# Antibody Fv variants against an AsnC family transcriptional regulator

The target was an AsnC family transcriptional regulator from Rhodobacterales, possibly a single domain of it.

Target sequence: MRCVFVNIRCKPGTSYKVAEDIALREFHSELYSTSGPFDLLLKLYISDKDDVGKFINENLLQIPNIERTETTLTFKAF

Starting Fv, numbered sequentially along each chain: VH: EVQLQQSGAELVRPGALVKLSCKASGFTITDYSMHWVKQRPEQGLEWIGWIHAGSGRTIYDPRFRGKASITADTSSNTAYLQLSSLTSEDAAVYYCATLRLSYDNPKAYWGQGTTLTVSA VL: DIQMTQSPSSLFASLGGKVTITCKASQDVYSYLAWFQHKPGKGPRLLIHYADVLAPGIPSRFSGSGSGRDYSFSISNLEPEDIATYYCLQAVKGRTFGGGTKLEIK

Structure prediction before any mutation:
């Protein structure tokens, strides 16, 4: 089981609408609005048996108004 | 303590409309999606749809579009299921639930169920 | 829409024995798969979430496994309280229950 963080950049003015669409899906662990070059930070868990890229493509990138994502895989929690 | 308290049993006539309620305590319904589930004898559990009470957004299983309408009242912390044009196929036990099934913080709480009977 | 095919529809088993129930999804559900126990007159009870994680307070004789489209659920050391109907539920895209498995214990 792997913890994954996804930074999400949304079309201008749409970040809270995107956040509502993600929250409705309820597959996420945590979701935050953020400052800086991205608008949202998503925490989720993906099994080592599953394709992270395919999951993101099929379940996240299909949400309207997402311009791009940047996925950070993690190895160890302290 | 988390509790979902559903309204009492209903006896209604064919063609009528009914509105079932589900009051949450121990959490705020704006934090989670509220789901409705139908259970007929021998048919198992059927997911009807959900509402995100904070945004008012709803999604329905296609089999229940035009039949079911899910709403929420955040001031009373209550979700509702409205069923229209009732037939014998709508007679069932109806559950409200949270069904957030994330890895690290699942929220699967269920109401006690509401029995709906449809008879002439 | 994601369809869930649960097998078998019913089971008979002996006390102290073991049973296994399977669910197959029409597409990948990425381990967003839960198992519920349902007894008449009560709301369902969560046993397993995320394919193989025990819910709080659930004894370790319940277990889950699987990935992708193919998932399994087992109960070992069967007890009389395990008489119930069991359902899988996918939770990646909306929610879809399997058809259920009625468990009877002799």
């Amino acid at each position: 089981m792997r913890c994954v963080f996804v930074n999400i950049r949304c079309k201008p003015g749409t970040s809270y609408k995107v956040a509502e669409d993600i929250a409705l899906r309820e597959f996420h662990s945590e979701l935050y609005s953020t400052s800086g070059p991205f608008d949202l930070l998503l925490k989720l868990y993906i099994s080592d048996k599953d394709d992270v890229g395919k999951f993101i493509n099929e379940n996240l990138l299909q949400i309207p108004n997402i311009e791009r994502t940047e996925t950070t895989l993690t190895f160890k929690a302290f | 303590e988390v509790q979902l308290q559903q309204s009492g049993a209903e006896l209604v006539r064919p063609g009528a409309l009914v509105k079932l309620s589900c009051k949450a305590s121990g959490f705020t319904i704006t934090d989670y999606s509220m789901h409705w589930v139908k259970q007929r004898p021998e048919q198992g559990l059927e997911w009807i749809g959900w509402i995100h009470a904070g945004s008012g957004r709803t999604i329905y299983d296609p089999r229940f579009r035009g039949k079911a309408s899910i709403t929420a009242d955040t001031s009373s912390n209550t979700a509702y299921l409205q069923l229209s044009s009732l037939t014998s196929e709508d007679a069932a036990v109806y559950y409200c639930a949270t069904l957030r099934l994330s890895y690290d913080n699942p929220k699967a709480y269920w109401g006690q169920g509401t029995t709906l009977t449809v008879s002439a | 829409d994601i369809q869930m095919t649960q097998s078998p529809s019913s089971l008979f088993a002996s006390l102290g024995g073991k049973v296994t129930i399977t669910c197959k999804a029409s597409q990948d559900v990425y381990s967003y798969l839960a198992w519920f126990q349902h007894k008449p007159g009560k709301g369902p009870r969560l046993l397993i979430h995320y394919a193989d994680v025990l819910a709080p307070g659930i004894p370790s004789r319940f277990s889950g496994s699987g990935s992708g489209r193919d998932y399994s659920f087992s109960i070992s050391n069967l007890e009389p309280e395990d008489i119930a109907t069991y359902y899988c539920l996918q939770a990646v895209k909306g929610r879809t229950f399997g058809g259920g498995t009625k468990l009877e214990i002799k």

All structures and all changes in binding were computational predictions, not measurements.

## Contacts around target Glu26 and Asp50

The first variant was VH L99F + VL D28S + VL S31T + VL R95L. VH Leu99 grazed target Glu26, while VL Asp28, Ser31 and Arg95 made polar contacts with target Lys54, Asp50 and Glu26, respectively. It ranked lower than the starting baseline. VH Phe99 added little, and the loss of two salt bridges and a hydrogen bond from VL probably went uncompensated.

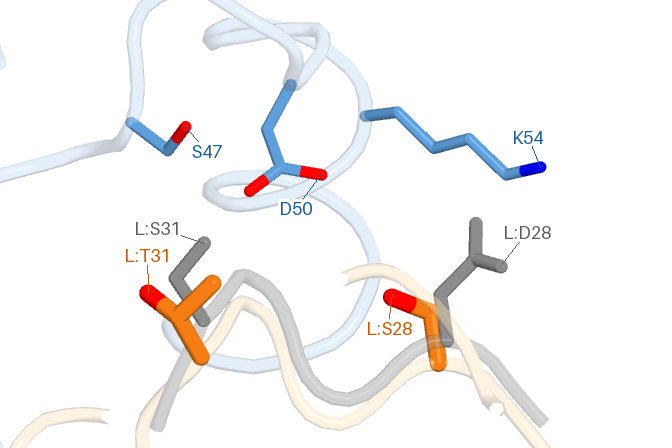
VL S31T and D28S near target Ser47, Asp50 and Lys54, with old side chains gray, new ones orange and target residues blue. Only one of the repeated predictions is pictured each time, with dashes for its possible hydrogen bonds; the description keeps to bonds found in a majority of the models.

In VH S33Y + VL Y30N + VL S31R + VL Y32R, all four original residues made hydrogen bonds: VH Ser33 to target Glu26, and the VL residues to target Glu58, Asp50 and the backbone of Phe27 and Tyr45. The combination was predicted to be very harmful. The pose shifted, and removing both VL tyrosines from target Phe55 may have cost the loop its nonpolar footing.

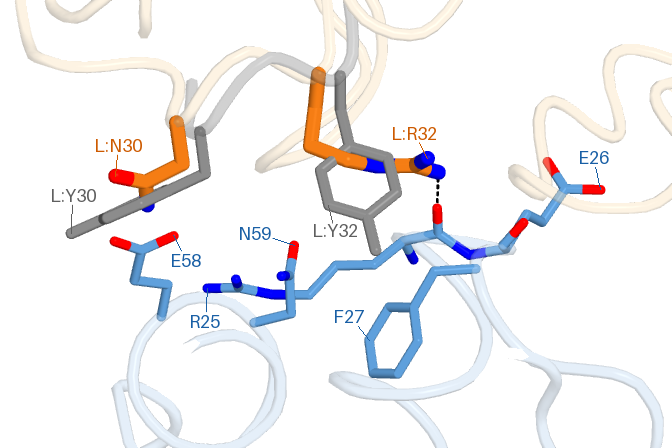
VL Y32R and Y30N near target Arg25, Glu26, Phe27, Glu58 and Asn59, with the old binder laid onto the new pose.

## The Asp21 helix and the Met1–Tyr45 surface

VH R57Y + VH Y103M + VL Y50W + VL R95Y replaced the arginines paired with target Asp21 and Glu26, and two tyrosines lying against target Met1. This variant ranked lower. VH Met103 kept the old packing and VL Tyr95 hydrogen-bonded to Glu26, but VL Trp50 lacked the tyrosine's bonds to the target backbone. Losing the Asp21 salt bridge was one plausible cost.

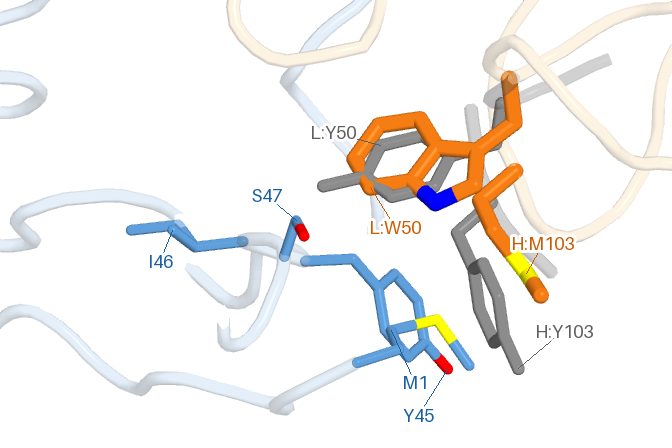
VL Y50W and VH Y103M beside target Met1, Tyr45, Ile46 and Ser47.

The same arginines were mutated in VH Y32S + VH R57P + VH Y103F + VL R95P. VH Tyr32 had only brushed target Glu26, and VH Tyr103 rested on target Met1 and Tyr45. The set was predicted to be harmful. VH Phe103 preserved its packing, and the prolines met target Glu20 and Leu24, but they offered no charge to this acidic region and may have strained their loops.

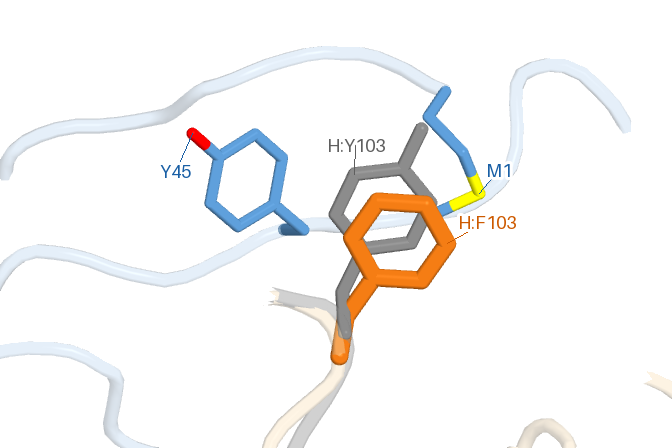
VH Y103F against target Met1 and Tyr45.

Next came VH Y32M + VL D28E + VL Y50D + VL V92Y. VH Tyr32 and VL Val92 were marginal contacts, VL Asp28 paired with target Lys54, and VL Tyr50 bonded to the backbone of target Tyr45 and Ser47. The mutations were predicted to be harmless but were not retained. VL Glu28 kept the salt bridge, and new contacts from VL Tyr92 to target Phe55 and Asn59 may have offset the lost backbone bonds.

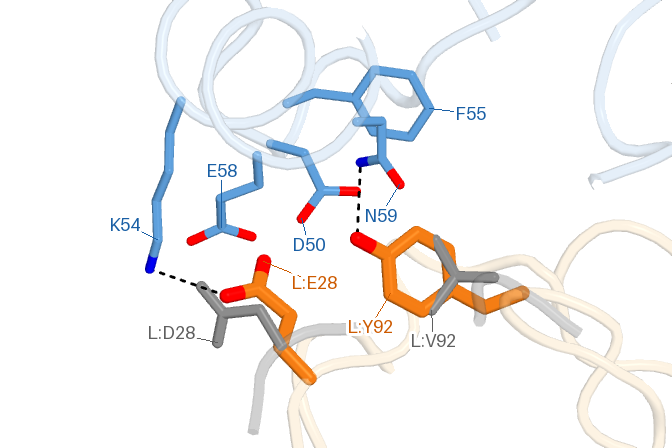
VL V92Y and D28E near target Asp50, Lys54, Phe55, Glu58 and Asn59.

VH R100L + VL Y50E changed two residues that hydrogen-bonded to the target backbone, VH Arg100 at His28 and Ser29 and VL Tyr50 at Tyr45 and Ser47. The pair ranked lower. Only packing remained, against target Glu26 and Met1. Because an acid at VL 50 had just been tolerated, the arginine was the likelier loss, although the backgrounds differed.

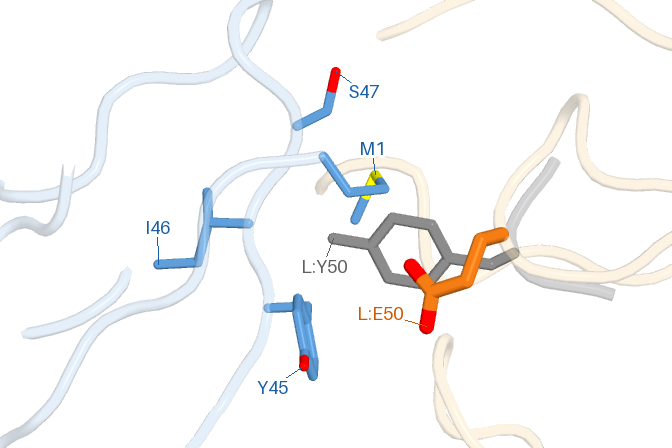
VL Y50E beside target Met1, Tyr45, Ile46 and Ser47.

VH R57N + VL R95D again altered the partners of target Asp21 and Glu26, and was predicted to be harmful. VH Asn57 scarcely reached the helix, while VL Asp95 placed a negative charge near Glu26. Repulsion probably compounded the loss of both salt bridges.

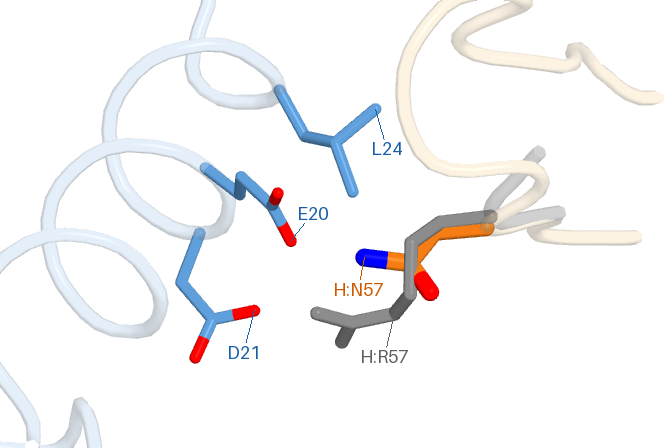
VH R57N near target Glu20, Asp21 and Leu24.

## The Leu24 and Phe27 patches

VH S33L + VL R95Y changed a serine hydrogen-bonded to target Glu26 and the arginine paired with it. This variant ranked higher and became the baseline. VH Leu33 packed against target Leu24 and Glu26 while keeping the backbone hydrogen bond, and VH Arg57 gained a salt bridge to target Glu20. VL Tyr95 made only slight contact, so nonpolar packing by the leucine was the more plausible benefit. The Glu26 salt bridge was dispensable here.

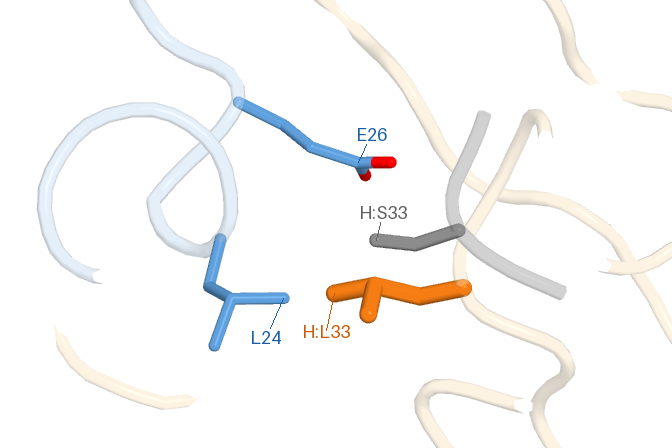
VH S33L against target Leu24 and Glu26.

In VH S102A + VL Y32M, the serine had grazed target Glu26, Phe27 and His28, while the tyrosine lay against target Phe27 and Phe55 and bonded to the Phe27 backbone. The pair was predicted to be helpful and was carried forward. VL Met32 preserved the packing, VH Ala102 remained peripheral, and the backbone of VL Gly68 gained a hydrogen bond to target Asp50. These small changes did not clearly explain the result.

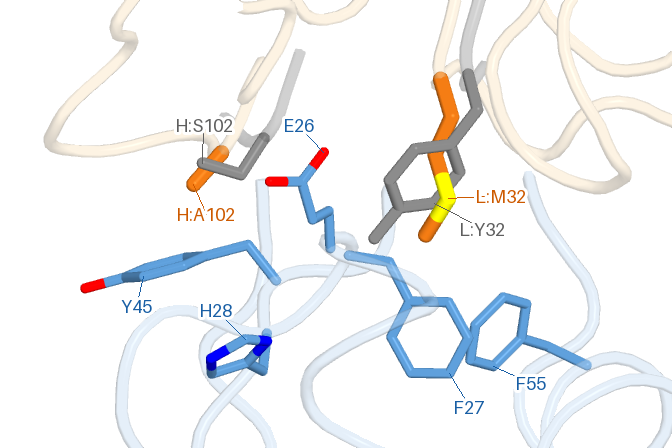
VL Y32M and VH S102A near target Glu26, Phe27, His28, Tyr45 and Phe55.

VL M32Y + VL G94L replaced the methionine on target Phe27 and Phe55 and a glycine with no stable contact. The variant ranked about level with the baseline, which stayed in place. VL Tyr32 regained its backbone hydrogen bond, and VL Leu94 did not engage the target. Either methionine or tyrosine apparently served at VL 32.

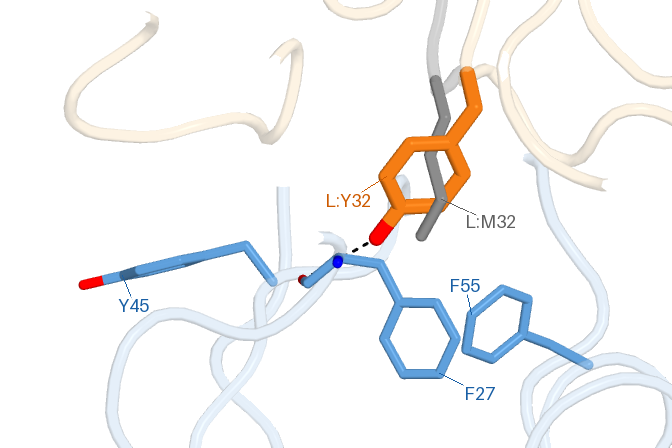
VL M32Y beside target Phe27, Tyr45 and Phe55.

VH L33S + VL Y30F + VL M32F + VL V92I followed. VH Leu33 covered target Leu24 and Glu26, VL Tyr30 and Met32 shared target Phe55, and VL Val92 made a backbone hydrogen bond to target Arg25. The variant ranked lower. Both phenylalanines kept the packing, but the bonds to Arg25 and from VL 30 to target Glu58 disappeared. VH Ser33 bonded to Glu26 without covering Leu24, a likely contributor to the decline.

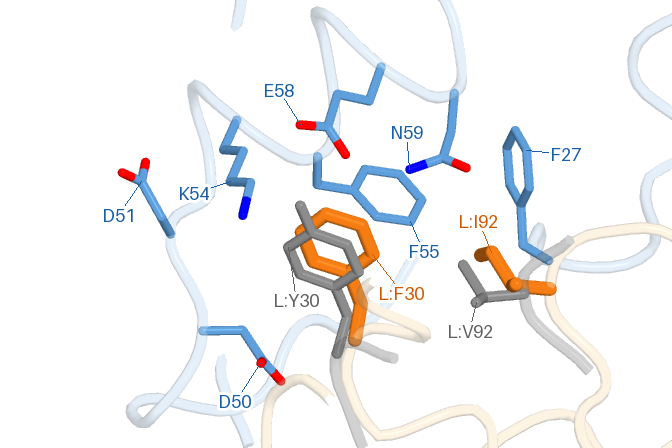
VL Y30F and V92I among target Phe27, Asp50, Asp51, Lys54, Phe55, Glu58 and Asn59.

## The Phe55 helix and neighboring contacts

In VH H52Y + VL Y30F + VL M32Y + VL G94L, the histidine had touched target Glu20 and Leu24, and VL Tyr30 had lain across target Asp50, Lys54 and Phe55, bonding to Glu58. VL Met32 packed on target Phe27 and Phe55, and VL Gly94 was out of contact. The variant ranked higher and became the baseline, with all four mutations. VH Tyr52 kept the histidine's partners, while VL Phe30 packed along Lys54, Phe55 and Glu58. The last two mutations had been neutral together, pointing to VH H52Y, VL Y30F or both, perhaps through a better fit against the helices.

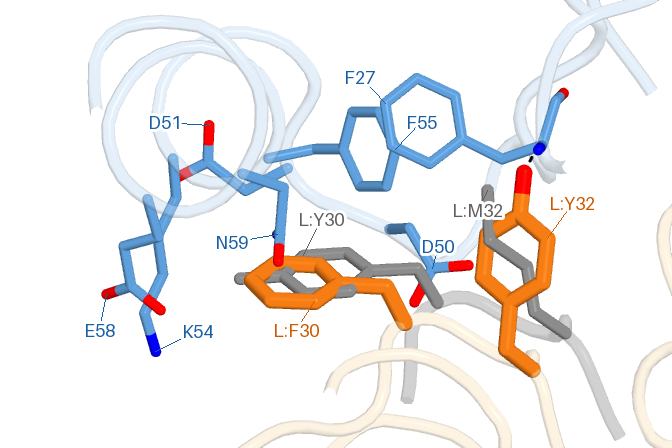
VL Y30F and M32Y among target Phe27, Asp50, Asp51, Lys54, Phe55, Glu58 and Asn59.

VH D104E + VL F30I altered an aspartate contacting target Ser29 and Tyr45 and the ring spanning target Lys54, Phe55 and Glu58. It ranked far lower. VH Glu104 hydrogen-bonded to both of its neighbors, but VL Ile30 reached only Phe55. A shorter, branched side chain probably could not cover the helix as the ring had.

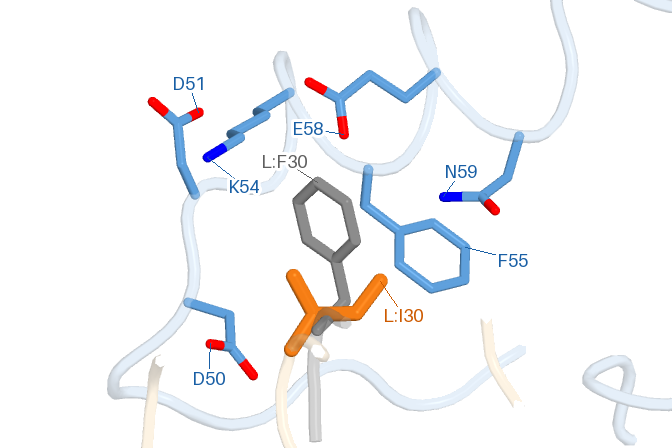
VL F30I near target Asp50, Asp51, Lys54, Phe55, Glu58 and Asn59.

VH L33Y + VL D28N + VL F30W + VL D52G replaced the leucine on target Leu24 and Glu26, the ring on target Phe55, and aspartates paired with target Lys54 and Lys49. The set was predicted to be very harmful. Both salt bridges vanished, VH Tyr33 lost its Glu26 contacts, and VL Trp30 touched target Asp50 in place of Glu58. Lost charge pairing and oversized rings could both have contributed.

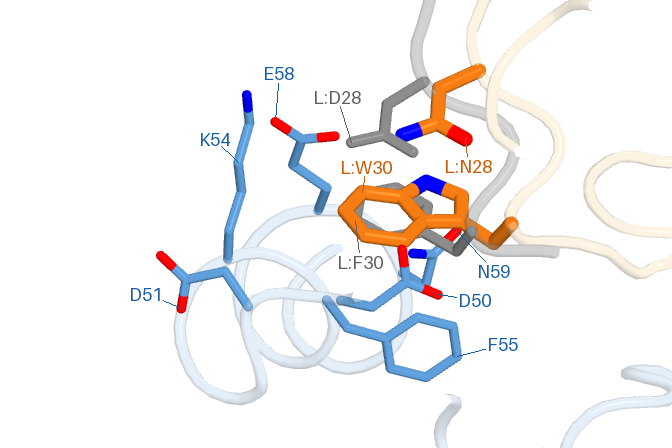
VL F30W and D28N near target Asp50, Asp51, Lys54, Phe55, Glu58 and Asn59.

VH L33N + VL Y50F changed that leucine again, along with the tyrosine bonded to the backbone of target Tyr45 and Ser47. The ranking fell sharply. VH Asn33 hydrogen-bonded to the Leu24 backbone instead of packing against the residue, and VL Phe50 kept its packing but had no hydroxyl for bonding. An earlier variant had tolerated losing those bonds, which made the polar residue at VH 33 the stronger suspect.

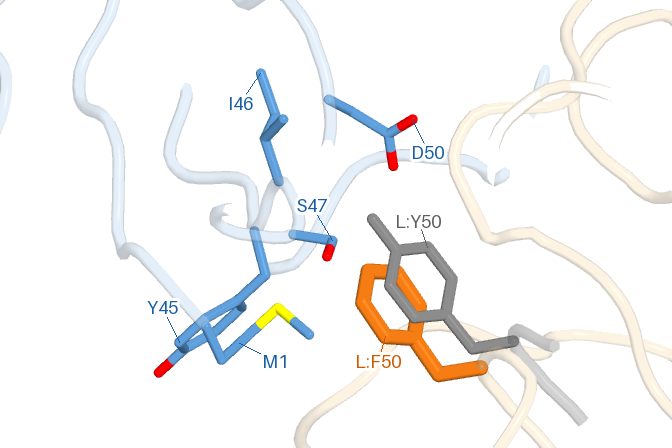
VL Y50F beside target Met1, Tyr45, Ile46, Ser47 and Asp50.

VH Y52H + VL F30W exchanged the rings on target Glu20 and Leu24 and on target Lys54, Phe55 and Glu58. This pair also ranked far lower. VH His52 retained only Leu24, and VL Trp30 again met target Asp50. VL Asp28 and Ser31 lost their polar contacts, suggesting that the bulky indole disturbed its loop.

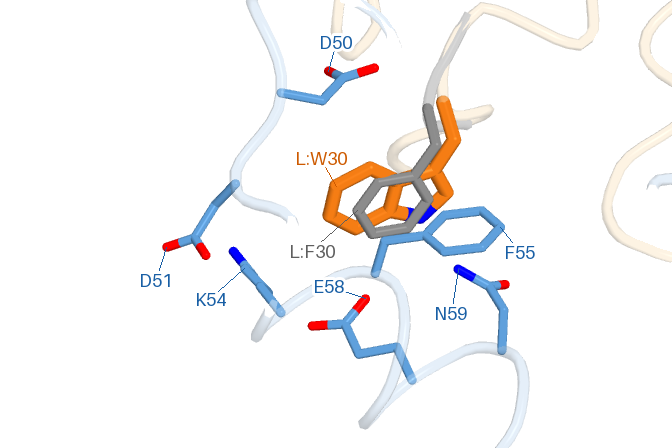
VL F30W near target Asp50, Asp51, Lys54, Phe55, Glu58 and Asn59.

In VL V29I + VL Y32F, the valine had no stable target contact and the tyrosine lay against target Phe27 and Phe55. The pair was predicted to be harmful. VL Phe32 kept both partners and VL Ile29 gained none, so the contacts offered no clear explanation.

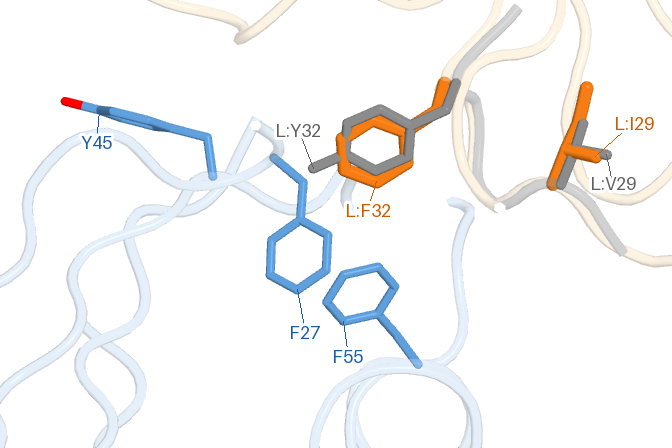
VL Y32F and V29I near target Phe27, Tyr45 and Phe55.

VH L33A + VL F30Y changed the leucine covering target Leu24 and Glu26 and the phenylalanine along the Phe55 helix. It ranked far below the baseline. VL Tyr30 restored the hydrogen bond to target Glu58, but VH Ala33 kept only its backbone bond to Glu26. Lost leucine packing was a likely cause, although the added hydroxyl may also have contributed.

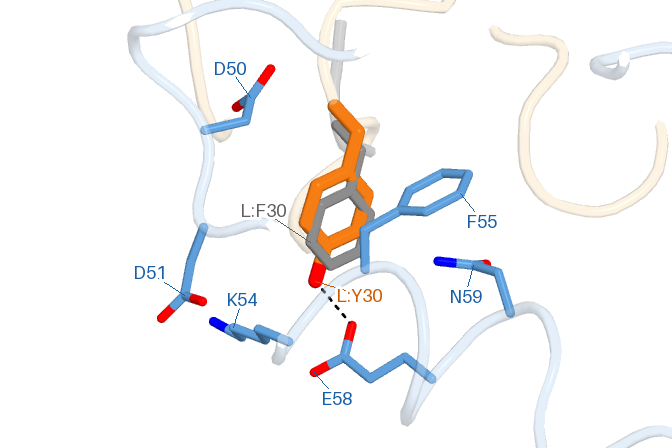
VL F30Y near target Asp50, Asp51, Lys54, Phe55, Glu58 and Asn59.

## The complete interface

The best design carried VH S33L + VH H52Y + VH S102A + VL Y30F + VL G94L + VL R95Y. It ranked far higher than the start, and its interface was predicted with confidence.

Final Fv: VH: EVQLQQSGAELVRPGALVKLSCKASGFTITDYLMHWVKQRPEQGLEWIGWIYAGSGRTIYDPRFRGKASITADTSSNTAYLQLSSLTSEDAAVYYCATLRLAYDNPKAYWGQGTTLTVSA VL: DIQMTQSPSSLFASLGGKVTITCKASQDVFSYLAWFQHKPGKGPRLLIHYADVLAPGIPSRFSGSGSGRDYSFSISNLEPEDIATYYCLQAVKLYTFGGGTKLEIK

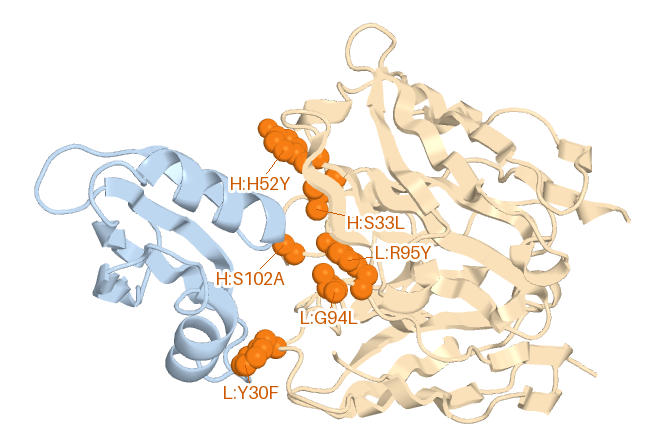
The final complex, with the target pale blue, the binder pale orange and side chains that differ from the start as orange spheres.

The predictions favored nonpolar cover for two target patches, although no mutation was tested alone. At target Leu24 they favored leucine at VH 33, accompanied by VH Trp50 and Tyr52. At target Phe27 and Phe55 they favored phenylalanine at VL 30, with tyrosine or methionine at VL 32.

Around these patches, the favored design kept VH Arg57 against target Glu20 and Asp21, and VL Asp28 and Asp52 against target Lys54 and Lys49. VH Arg100 and VL Tyr50 bonded to the target backbone, VH Tyr103 covered target Met1 and Tyr45, and VH Asp104 bonded to target Ser29.

The predictions argued against small, polar or aromatic replacements for VH Leu33, against isoleucine or tryptophan at VL 30, and against an acid facing target Glu26. Extra hydrogen bonds generally did not make up for lost packing.